# An antibody Fv against a DUF2200 domain-containing protein

The target was a DUF2200 domain-containing protein from Lactobacillales.

Target sequence: MKEEVDEIICWLTGYSQTELEYQLQKQVTFEQFFAEAPVPNPSRSLITGVVCGVRVEDIEDNLMKEIRYLDKMIDELAKGKKMEKILRS

Starting Fv, with each chain numbered sequentially: VH: DVKLQESGGGLVQPGGSLKLSCAASGFTFDSIDISWVRQTPEKRLEWVAYISLYSGETYYPDTVKGRFTISRDNAKNTLYLQMNSLKEDTAMYYCARLYRSYGSAYRLDVWGAGTTVTVSS VL: DIQMTQSPSSLSASLGGKVTITCKASQDIERDVAWYQHKPGKGPRLLIHYANRLQPGIPSRFSGSGSGRDYSFSISNLEPEDIATYYCLQEYDPLTFGGGTKLEIK

Predicted complex (target, then binder):
């Protein structure tokens, strides 16, 4: 669902809904998108597990780690996990 | 139209090398993970290489680790598999993309038709 | 590595009938299983993902079920075009295919 996906992205990056829509309208790269994130959520480091064949906590490249945090959360949403379990605290 | 097209297969001697290509079209290539999977003469399917978006991560099973190198050229929308020290590697080689979309589970959804590699003395 | 034990290795069935293929994982894979159809000269075709979700464009006579370590895939109302080899794939950690099932229509 688009609203839940946007909530996940805003939680992860600190973008407001308006800021998120602006970034998407500009069609920025993943690199630019995460570099311009106003307040990366410190609780994102609690995201662990496998997505796309890769264990998230093992990733060292900063950009790739941010992308995989997002991928993990979106995959969890698609598989029916509750939002309160997806948004780590 | 999402499409993957492999090329570069052929006959090679044991110990030889070969480089496969996979041309992609119809999707944003640099934001997609892609894999090489092979089918052996015994009809078994085996994953042989995986590369993440932006060429950030590569993964290989032990059977090919150290011998195979996956890479991508995002400007050309092309995936490569460099295969060295060939031995029991005769197979049909496929590239396959990992589908990712908002609100949808990821999966290997689009595969090419394959290119044949034969290792024989 | 997670092993996927696929059964049977081959089977023969009549047009209009129903067949069921199973895959057993060596550990709980949390429904991260996909089913593929493979015909000579073509790439594998994704039929089912996440155990029971039908890929868009795939006829509803294909179905999947299961949880934990035990998964099943069925084809009902068999048609001549269903002659193929079928594979399960676990995507839980990282990727392992079952040994395949060759389906023949008698």
């Amino acid at each position: 669902m688009k609203e839940e996906v946007d909530e996940i992205i805003c939680w992860l990056t600190g973008y407001s809904q308006t800021e998120l829509e602006y970034q998407l309208q500009k069609q920025v790269t993943f690199e630019q998108f995460f570099a311009e994130a106003p307040v990366p959520n410190p609780s994102r480091s609690l995201i662990t597990g496998v997505v796309c064949g890769v264990r998230v906590e093992d990733i060292e490249d900063n950009l790739m780690k941010e992308i995989r945090y997002l991928d993990k959360m979106i995959d969890e949403l698609a598989k029916g996990k509750k939002m309160e379990k997806i948004l780590r605290s | 139209d999402v499409k993957l097209q492999e090329s570069g297969g052929g006959l090679v001697q044991p110990g030889g090398s070969l480089k496969l290509s996979c041309a992609a079209s119809g999707f944003t290539f640099d934001s997609i993970d892609i894999s090489w999977v092979r089918q052996t003469p015994e009809k078994r399917l085996e994953w042989v290489a995986y590369i993440s978006l932006y060429s950030g991560e590569t993964y290989y099973p032990d059977t090919v680790k150290g011998r195979f190198t996956i890479s991508r050229d995002n400007a050309k929308n092309t995936l490569y598999l460099q295969m060295n020290s060939l031995k029991e590697d005769t197979a049909m080689y496929y590239c396959a993309r990992l589908y990712r979309s908002y609100g949808s589970a990821y999966r290997l959804d689009v595969w090419g038709a394959g290119t044949t590699v034969t290792v024989s003395s | 590595d997670i092993q996927m034990t696929q059964s049977p290795s081959s089977l023969s069935a009549s047009l209009g009938g129903k067949v069921t293929i199973t895959c057993k994982a060596s550990q709980d894979i949390e429904r991260d299983v996909a089913w593929y159809q493979h015909k000579p000269g073509k790439g594998p075709r994704l039929l089912i993902h996440y155990a029971n979700r039908l890929q868009p464009g795939i006829p509803s006579r294909f179905s999947g079920s299961g949880s934990g370590r035990d998964y099943s895939f069925s084809i009902s109302n068999l048609e001549p075009e269903d002659i193929a080899t079928y594979y399960c794939l676990q995507e839980y950690d990282p990727l392992t295919f079952g040994g395949g099932t060759k389906l023949e229509i008698k």

All structures and outcomes described here were predicted by computer, and none was measured at the bench.

## Heavy CDR-H2 and the base of CDR-H3

Step 1 introduced heavy S55L/L98W. Ser55 had no consistent contact with the target, while Leu98 rested against the target's Cys52. The modelled interface improved greatly, and this design became the incumbent, the best so far and the basis for further mutations. Leu55 now lay against target Met64, Trp98 kept the Cys52 contact, and heavy Tyr50 shifted its hydrogen bond from the Cys52 backbone to target Arg68. Both larger side chains probably buried more nonpolar surface, although their contributions could not be separated.

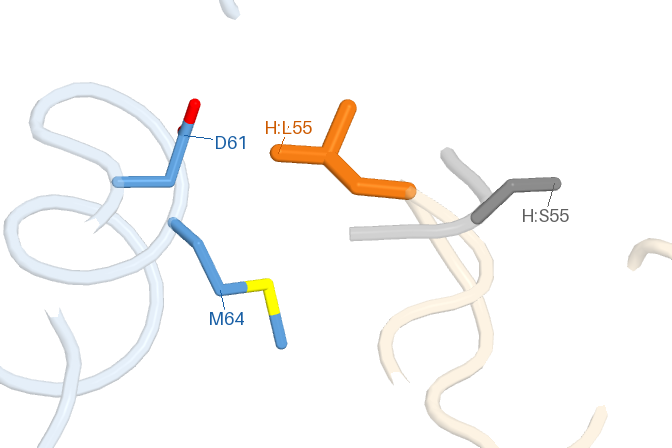
Heavy S55L near target Asp61 and Met64, with the old side chain in gray, the new one in orange and target residues in blue. In every panel, a dashed line is a polar contact in that particular model; the text counts only contacts that most of the models share.

Step 2 combined heavy L55R with light E91V. Leu55 had been packing against target Met64, and Glu91 only grazed target Val50. The modelled interface deteriorated sharply. Arg55 formed salt bridges with target Glu31 and Asp61 and touched Leu63 and Met64, while Val91 remained marginal. Heavy Arg100 also lost its salt bridge to target Asp75. The new ion pairs may not have repaid the cost of holding a charge against a nonpolar patch.

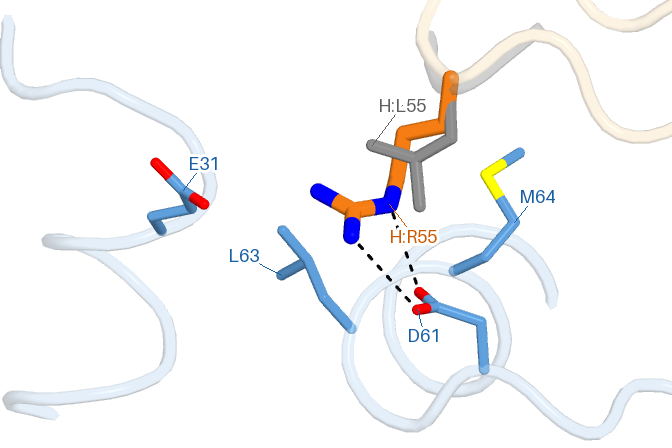
Heavy L55R with target Glu31, Asp61, Leu63 and Met64.

In step 3 the mutations were heavy S52A/E57L/A105P. Ser52 brushed target Met64 and Arg68, Glu57 lay against Met64 and the similarly charged Asp61, and Ala105 touched Asp75. The modelled interface improved, and all three were carried forward. Ala52 remained peripheral, Leu57 kept the Met64 contact, and Pro105 extended its packing to target Ala78 and Lys79. Relief of the repulsion between two carboxylates was a plausible cause, as was a stiffer, better-fitting CDR-H3.

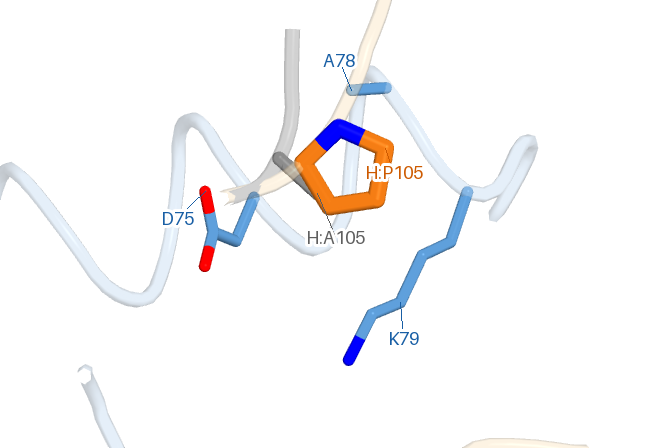
Heavy A105P with target Asp75, Ala78 and Lys79.

Step 4 tested heavy L55M with light L95I. Leu55 by now covered target Leu63 and Met64, and Leu95 was at the edge of target Gly53. The modelled interface was essentially unchanged, so the incumbent stayed. Both replacements reproduced the old contacts, suggesting that heavy position 55 called for nonpolar bulk more than for leucine's exact shape.

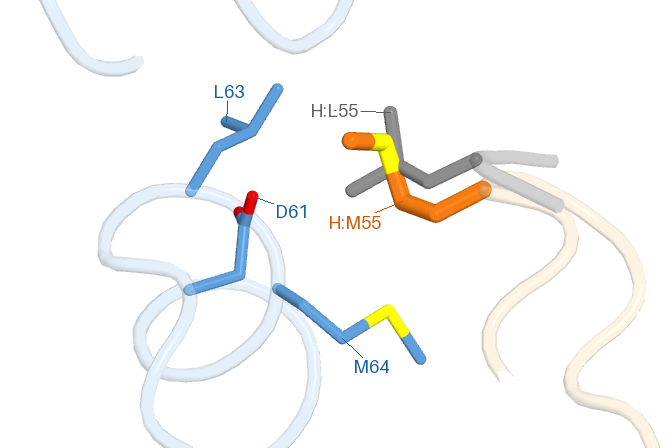
Heavy L55M beside target Asp61, Leu63 and Met64.

Heavy L55S/W98S followed in step 5, replacing the leucine on target Leu63 and Met64 and the tryptophan on Cys52. A severe deterioration of the modelled interface resulted. The antibody could no longer be placed reliably on the target, so no new contacts could be assigned. Two small polar side chains presumably left both nonpolar sites poorly covered.

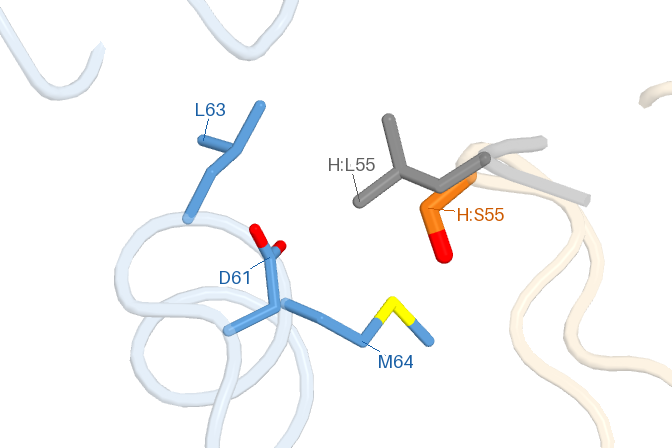
Heavy L55S with target Asp61, Leu63 and Met64.

## The target loop around Cys52 and Val54

Step 6 paired heavy Y59V with light D93Q. Tyr59 had leaned on target Val54, and Asp93 had formed a salt bridge with target Arg55. The modelled interface held about level, and neither mutation was kept. Val59 still reached Val54, Gln93 hydrogen-bonded to Arg55, and heavy Leu57 gained contact with target Ile59. Apparently neither the aromatic ring nor the negative charge was essential.

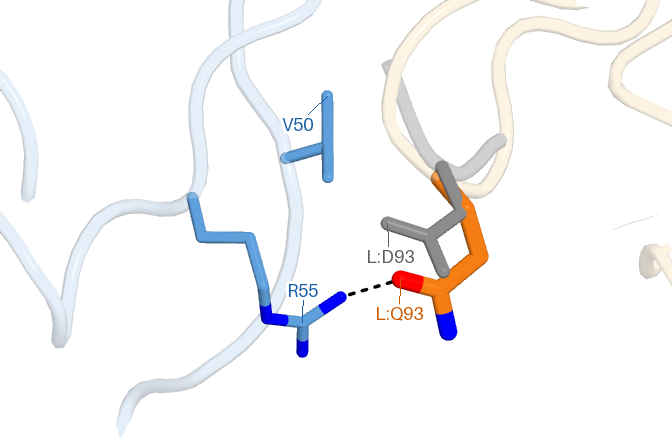
Light D93Q near target Val50 and Arg55.

Step 7 made heavy Y106K and light Y50N. Tyr106 spanned target Val51, Cys52 and Asp71, with a backbone hydrogen bond to Asp75, while light Tyr50 lay along target Lys79. The modelled interface deteriorated markedly. Lys106 kept Cys52 and the backbone bond and formed a salt bridge with Asp71, but it lost Val51 and approached the positive Arg68. Asn50 scarcely reached Lys79. Lost aromatic packing on both chains, perhaps compounded by repulsion, probably outweighed the new ion pair.

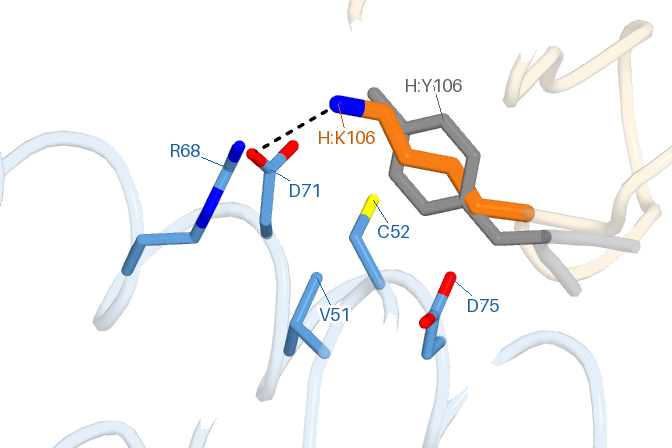
Heavy Y106K among target Val51, Cys52, Arg68, Asp71 and Asp75.

For step 8, heavy Y59A accompanied light E91L. Tyr59 was the residue on target Val54, and Glu91 made only glancing contact with target Val50. The modelled interface improved, giving a new incumbent. Ala59 still touched Val54, Leu91 remained marginal, heavy Leu57 reached target Ile59, and heavy Arg100 lost its salt bridge to target Asp75. These contacts did not explain the gain, since the Ile59 contact had also appeared in step 6 without benefit.

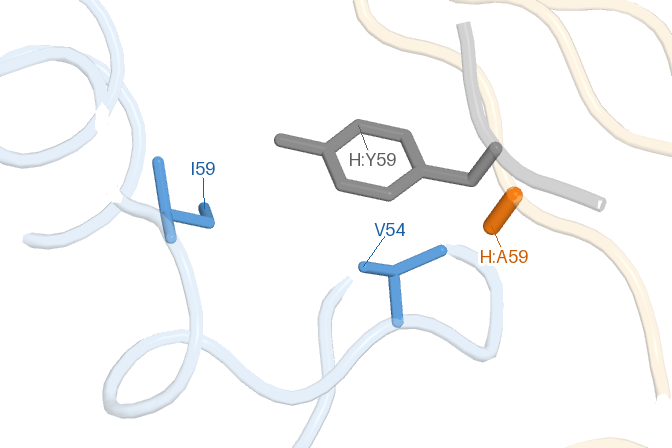
Heavy Y59A with target Val54 and Ile59.

## CDR-H3 and the helical face of the target

Step 9 brought together heavy R100M/S101T and light Y92H. Arg100 formed a salt bridge with target Asp71 and packed against Ile74, Ser101 had no regular partner, and Tyr92 skimmed target Val50 and Arg55. There was no appreciable change in the modelled interface, and the incumbent was retained. Met100 lay against Ile74 and Asp75, Thr101 just reached target Ala78, and His92 stayed peripheral. Packing by a long, flexible side chain may have made up for the missing salt bridge.

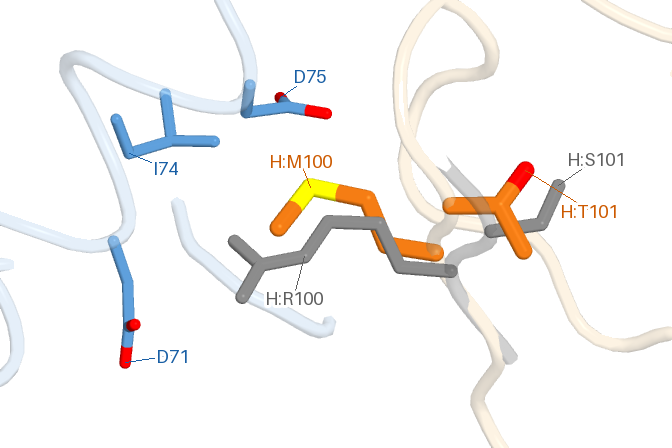
Heavy R100M/S101T with target Asp71, Ile74 and Asp75.

Step 10 consisted of heavy S104N and light D32G. Ser104 lightly touched target Ala78, whereas Asp32 was paired with target Lys79. The modelled interface deteriorated substantially. Asn104 touched Ala78 just as lightly, but Gly32 made no lasting contact. Loss of the Lys79 salt bridge was the likeliest cause, and a new hydrogen bond from heavy Tyr102 to the target's Met1 backbone did not compensate.

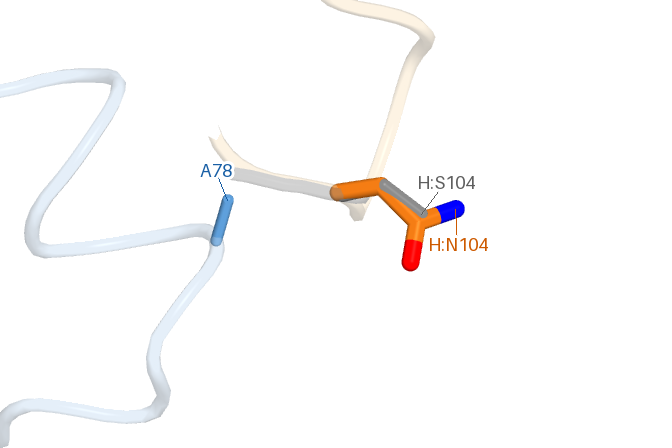
Heavy S104N beside target Ala78.

In step 11, heavy L57S/R100L replaced the leucine spanning target Ile59 and Met64 and the arginine on Asp71 and Ile74. This brought a large deterioration in the modelled interface. Ser57 retained only Met64, and Leu100 moved to target Cys52, which heavy Tyr106 no longer covered. Unlike methionine, leucine gave up Ile74 as well as the salt bridge, so a loss of reach may have added to the weaker packing at position 57.

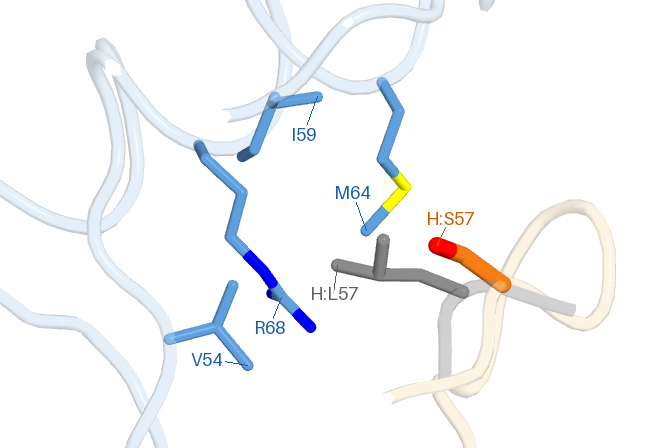
Heavy L57S with target Val54, Ile59, Met64 and Arg68.

Step 12 examined heavy Y102F/P105Y. Tyr102 rested on target Met1 and hydrogen-bonded to the Lys2 backbone, and Pro105 sat against Ala78 and Lys79. The modelled interface deteriorated. Lacking a hydroxyl, Phe102 lost the hydrogen bond and kept only a faint contact with Met1. Tyr105 preserved both of proline's contacts, so the lost anchor at 102 was the more visible explanation, though a less constrained loop could have contributed.

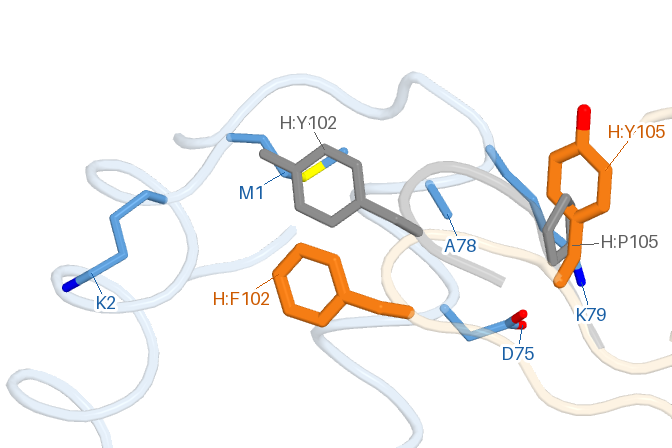
Heavy Y102F/P105Y with target Met1, Lys2, Asp75, Ala78 and Lys79.

Heavy L57E/W98I made up step 13. Leu57 had covered target Ile59 and Met64, and Trp98 had covered Cys52. The modelled interface deteriorated drastically, leaving no dependable binding arrangement from which to read contacts. Glu57 may have restored the repulsion with target Asp61, but earlier designs had docked with that glutamate. Together with step 5, this cast suspicion on the loss of Trp98, without isolating it.

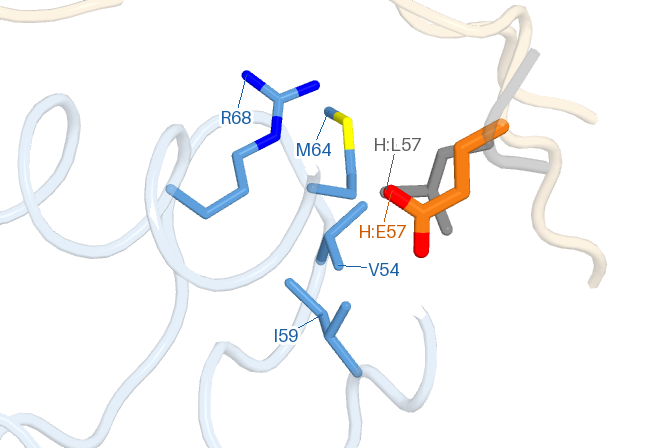
Heavy L57E near target Val54, Ile59, Met64 and Arg68.

Step 14 joined heavy A52S/P105R to light D93R. Ala52 lay at the fringe of target Met64 and Arg68, Pro105 packed against Ala78 and Lys79, and Asp93 paired with Arg55. Again the modelled interface deteriorated severely, and the position of the antibody became uncertain. Charge repulsion was a reasonable guess, because each new arginine replaced a residue that had faced a positive target side chain.

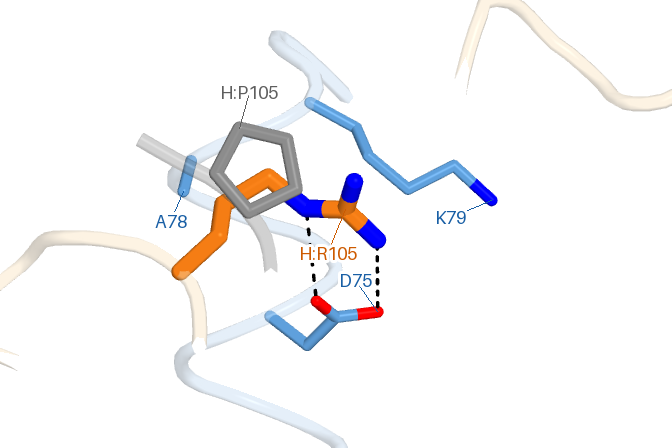
Heavy P105R with target Asp75, Ala78 and Lys79.

## The target helix end at Ala78 and Lys79

Step 15 altered only the light chain, with Y50K/R53E/Y92G. Tyr50 lay against target Lys79, Arg53 hydrogen-bonded to the Ala78 backbone, and Tyr92 grazed Val50 and Arg55. The modelled interface deteriorated heavily. Lys50 still touched Lys79 and bonded to its backbone, but Glu53 lost contact and Gly92 remained marginal. Exposed carbonyls at the end of a helix suit a hydrogen-bond donor such as arginine, so glutamate was probably a poor match. Losing the two aromatic rings may also have mattered.

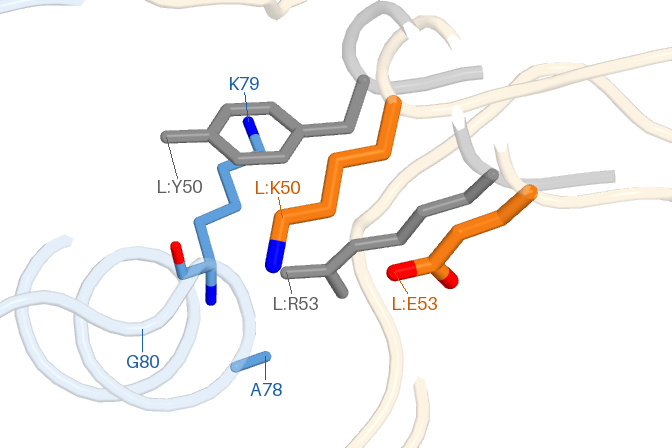
Light Y50K/R53E with target Ala78, Lys79 and Gly80.

Step 16 combined heavy G103H/P105R with light Y92G. Gly103 brushed target Met1 and Ala78, Pro105 packed against Ala78 and Lys79, and Tyr92 made slight contact with Val50 and Arg55. The deterioration of the modelled interface was large. His103 and Gly92 stayed at the margins, while Arg105 gained a salt bridge to Asp75 but came close to the positive Lys79. Light Asp32 and Asp93 lost their salt bridges to target Lys79 and Arg55, suggesting that the mutations had disturbed charge pairing beyond their own positions.

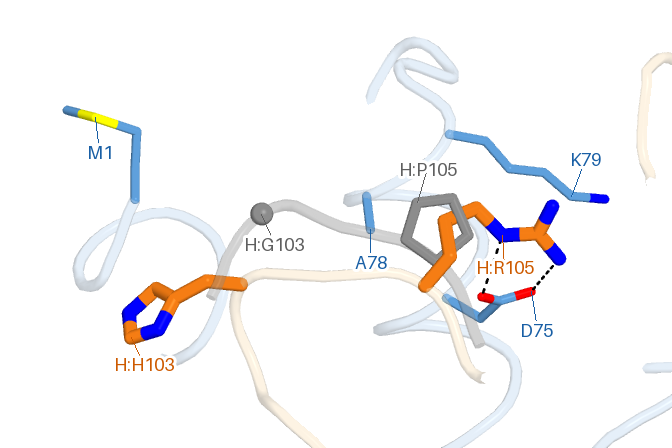
Heavy G103H/P105R with target Met1, Asp75, Ala78 and Lys79.

## CDR-H2 at target Leu63 and Met64

Step 17 restored two starting residues through heavy A52S/L55S. Ala52 had only skirted target Met64 and Arg68, whereas Leu55 had packed against Leu63 and Met64. The modelled interface deteriorated. Ser52 made the same slight contacts as alanine, but Ser55 no longer engaged the target, pointing to lost nonpolar packing at position 55 as the probable cause.

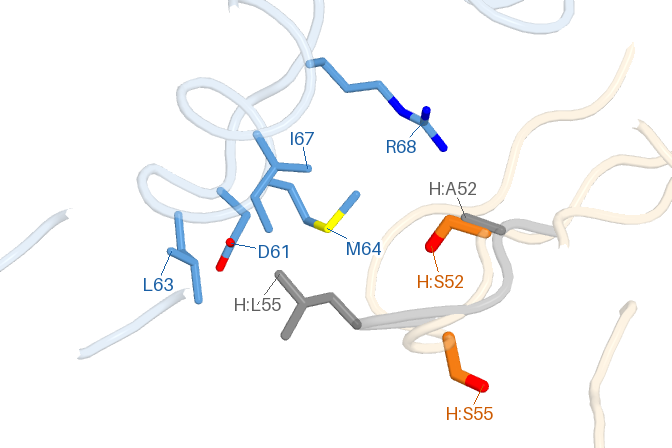
Heavy A52S/L55S with target Asp61, Leu63, Met64, Ile67 and Arg68.

## What the target asks of a binder

The best design overall was the incumbent from step 8, carrying heavy S52A/S55L/E57L/Y59A/L98W/A105P and light E91L. Its interface was predicted with confidence and was greatly improved over the starting one.

Best sequence: VH: DVKLQESGGGLVQPGGSLKLSCAASGFTFDSIDISWVRQTPEKRLEWVAYIALYLGLTAYPDTVKGRFTISRDNAKNTLYLQMNSLKEDTAMYYCARWYRSYGSPYRLDVWGAGTTVTVSS VL: DIQMTQSPSSLSASLGGKVTITCKASQDIERDVAWYQHKPGKGPRLLIHYANRLQPGIPSRFSGSGSGRDYSFSISNLEPEDIATYYCLQLYDPLTFGGGTKLEIK

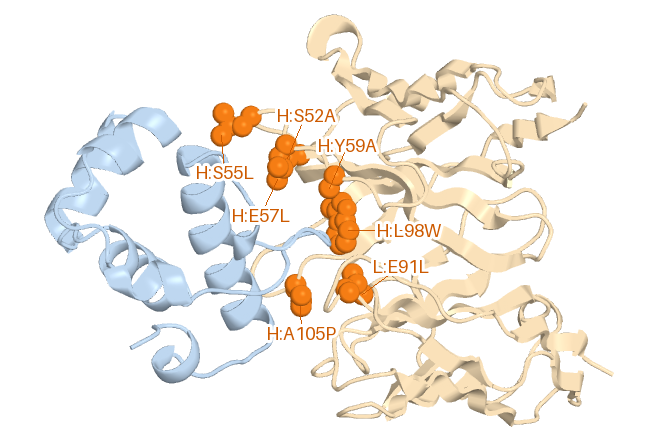
The whole final complex, with the target in pale blue, the binder in pale orange and side chains that differ from the start as orange spheres.

The predictions favored nonpolar coverage of two target sites. The patch formed by Ile59, Leu63, Met64 and Ile67 was served by heavy Tyr54, leucine or methionine at 55, and leucine at 57. The loop at Val51 and Cys52 suited large aromatics, notably heavy Trp98 and Tyr106, supported by heavy Tyr50. A small side chain sufficed at heavy 59.

Along the target helix, they favored heavy Asp33 opposite Arg68, a long arginine or methionine at heavy 100 reaching Ile74, and proline at heavy 105 against Ala78 and Lys79. Heavy Tyr102 supplied a hydroxyl for the target's N-terminal backbone. On the light chain, the preferred arrangement placed Asp32 and Tyr50 at target Lys79, the donor Arg53 at the Ala78 backbone, and an acceptor such as aspartate or glutamine at 93 facing Arg55.

Because mutations always came in groups, these individual preferences remained inferences. The predictions argued against small polar or charged residues on the nonpolar patch, smaller replacements for the aromatics at Cys52, and added positive charge beside target Arg55, Arg68 or Lys79. They also gave no support for buying a new salt bridge at the expense of existing packing or charge pairs.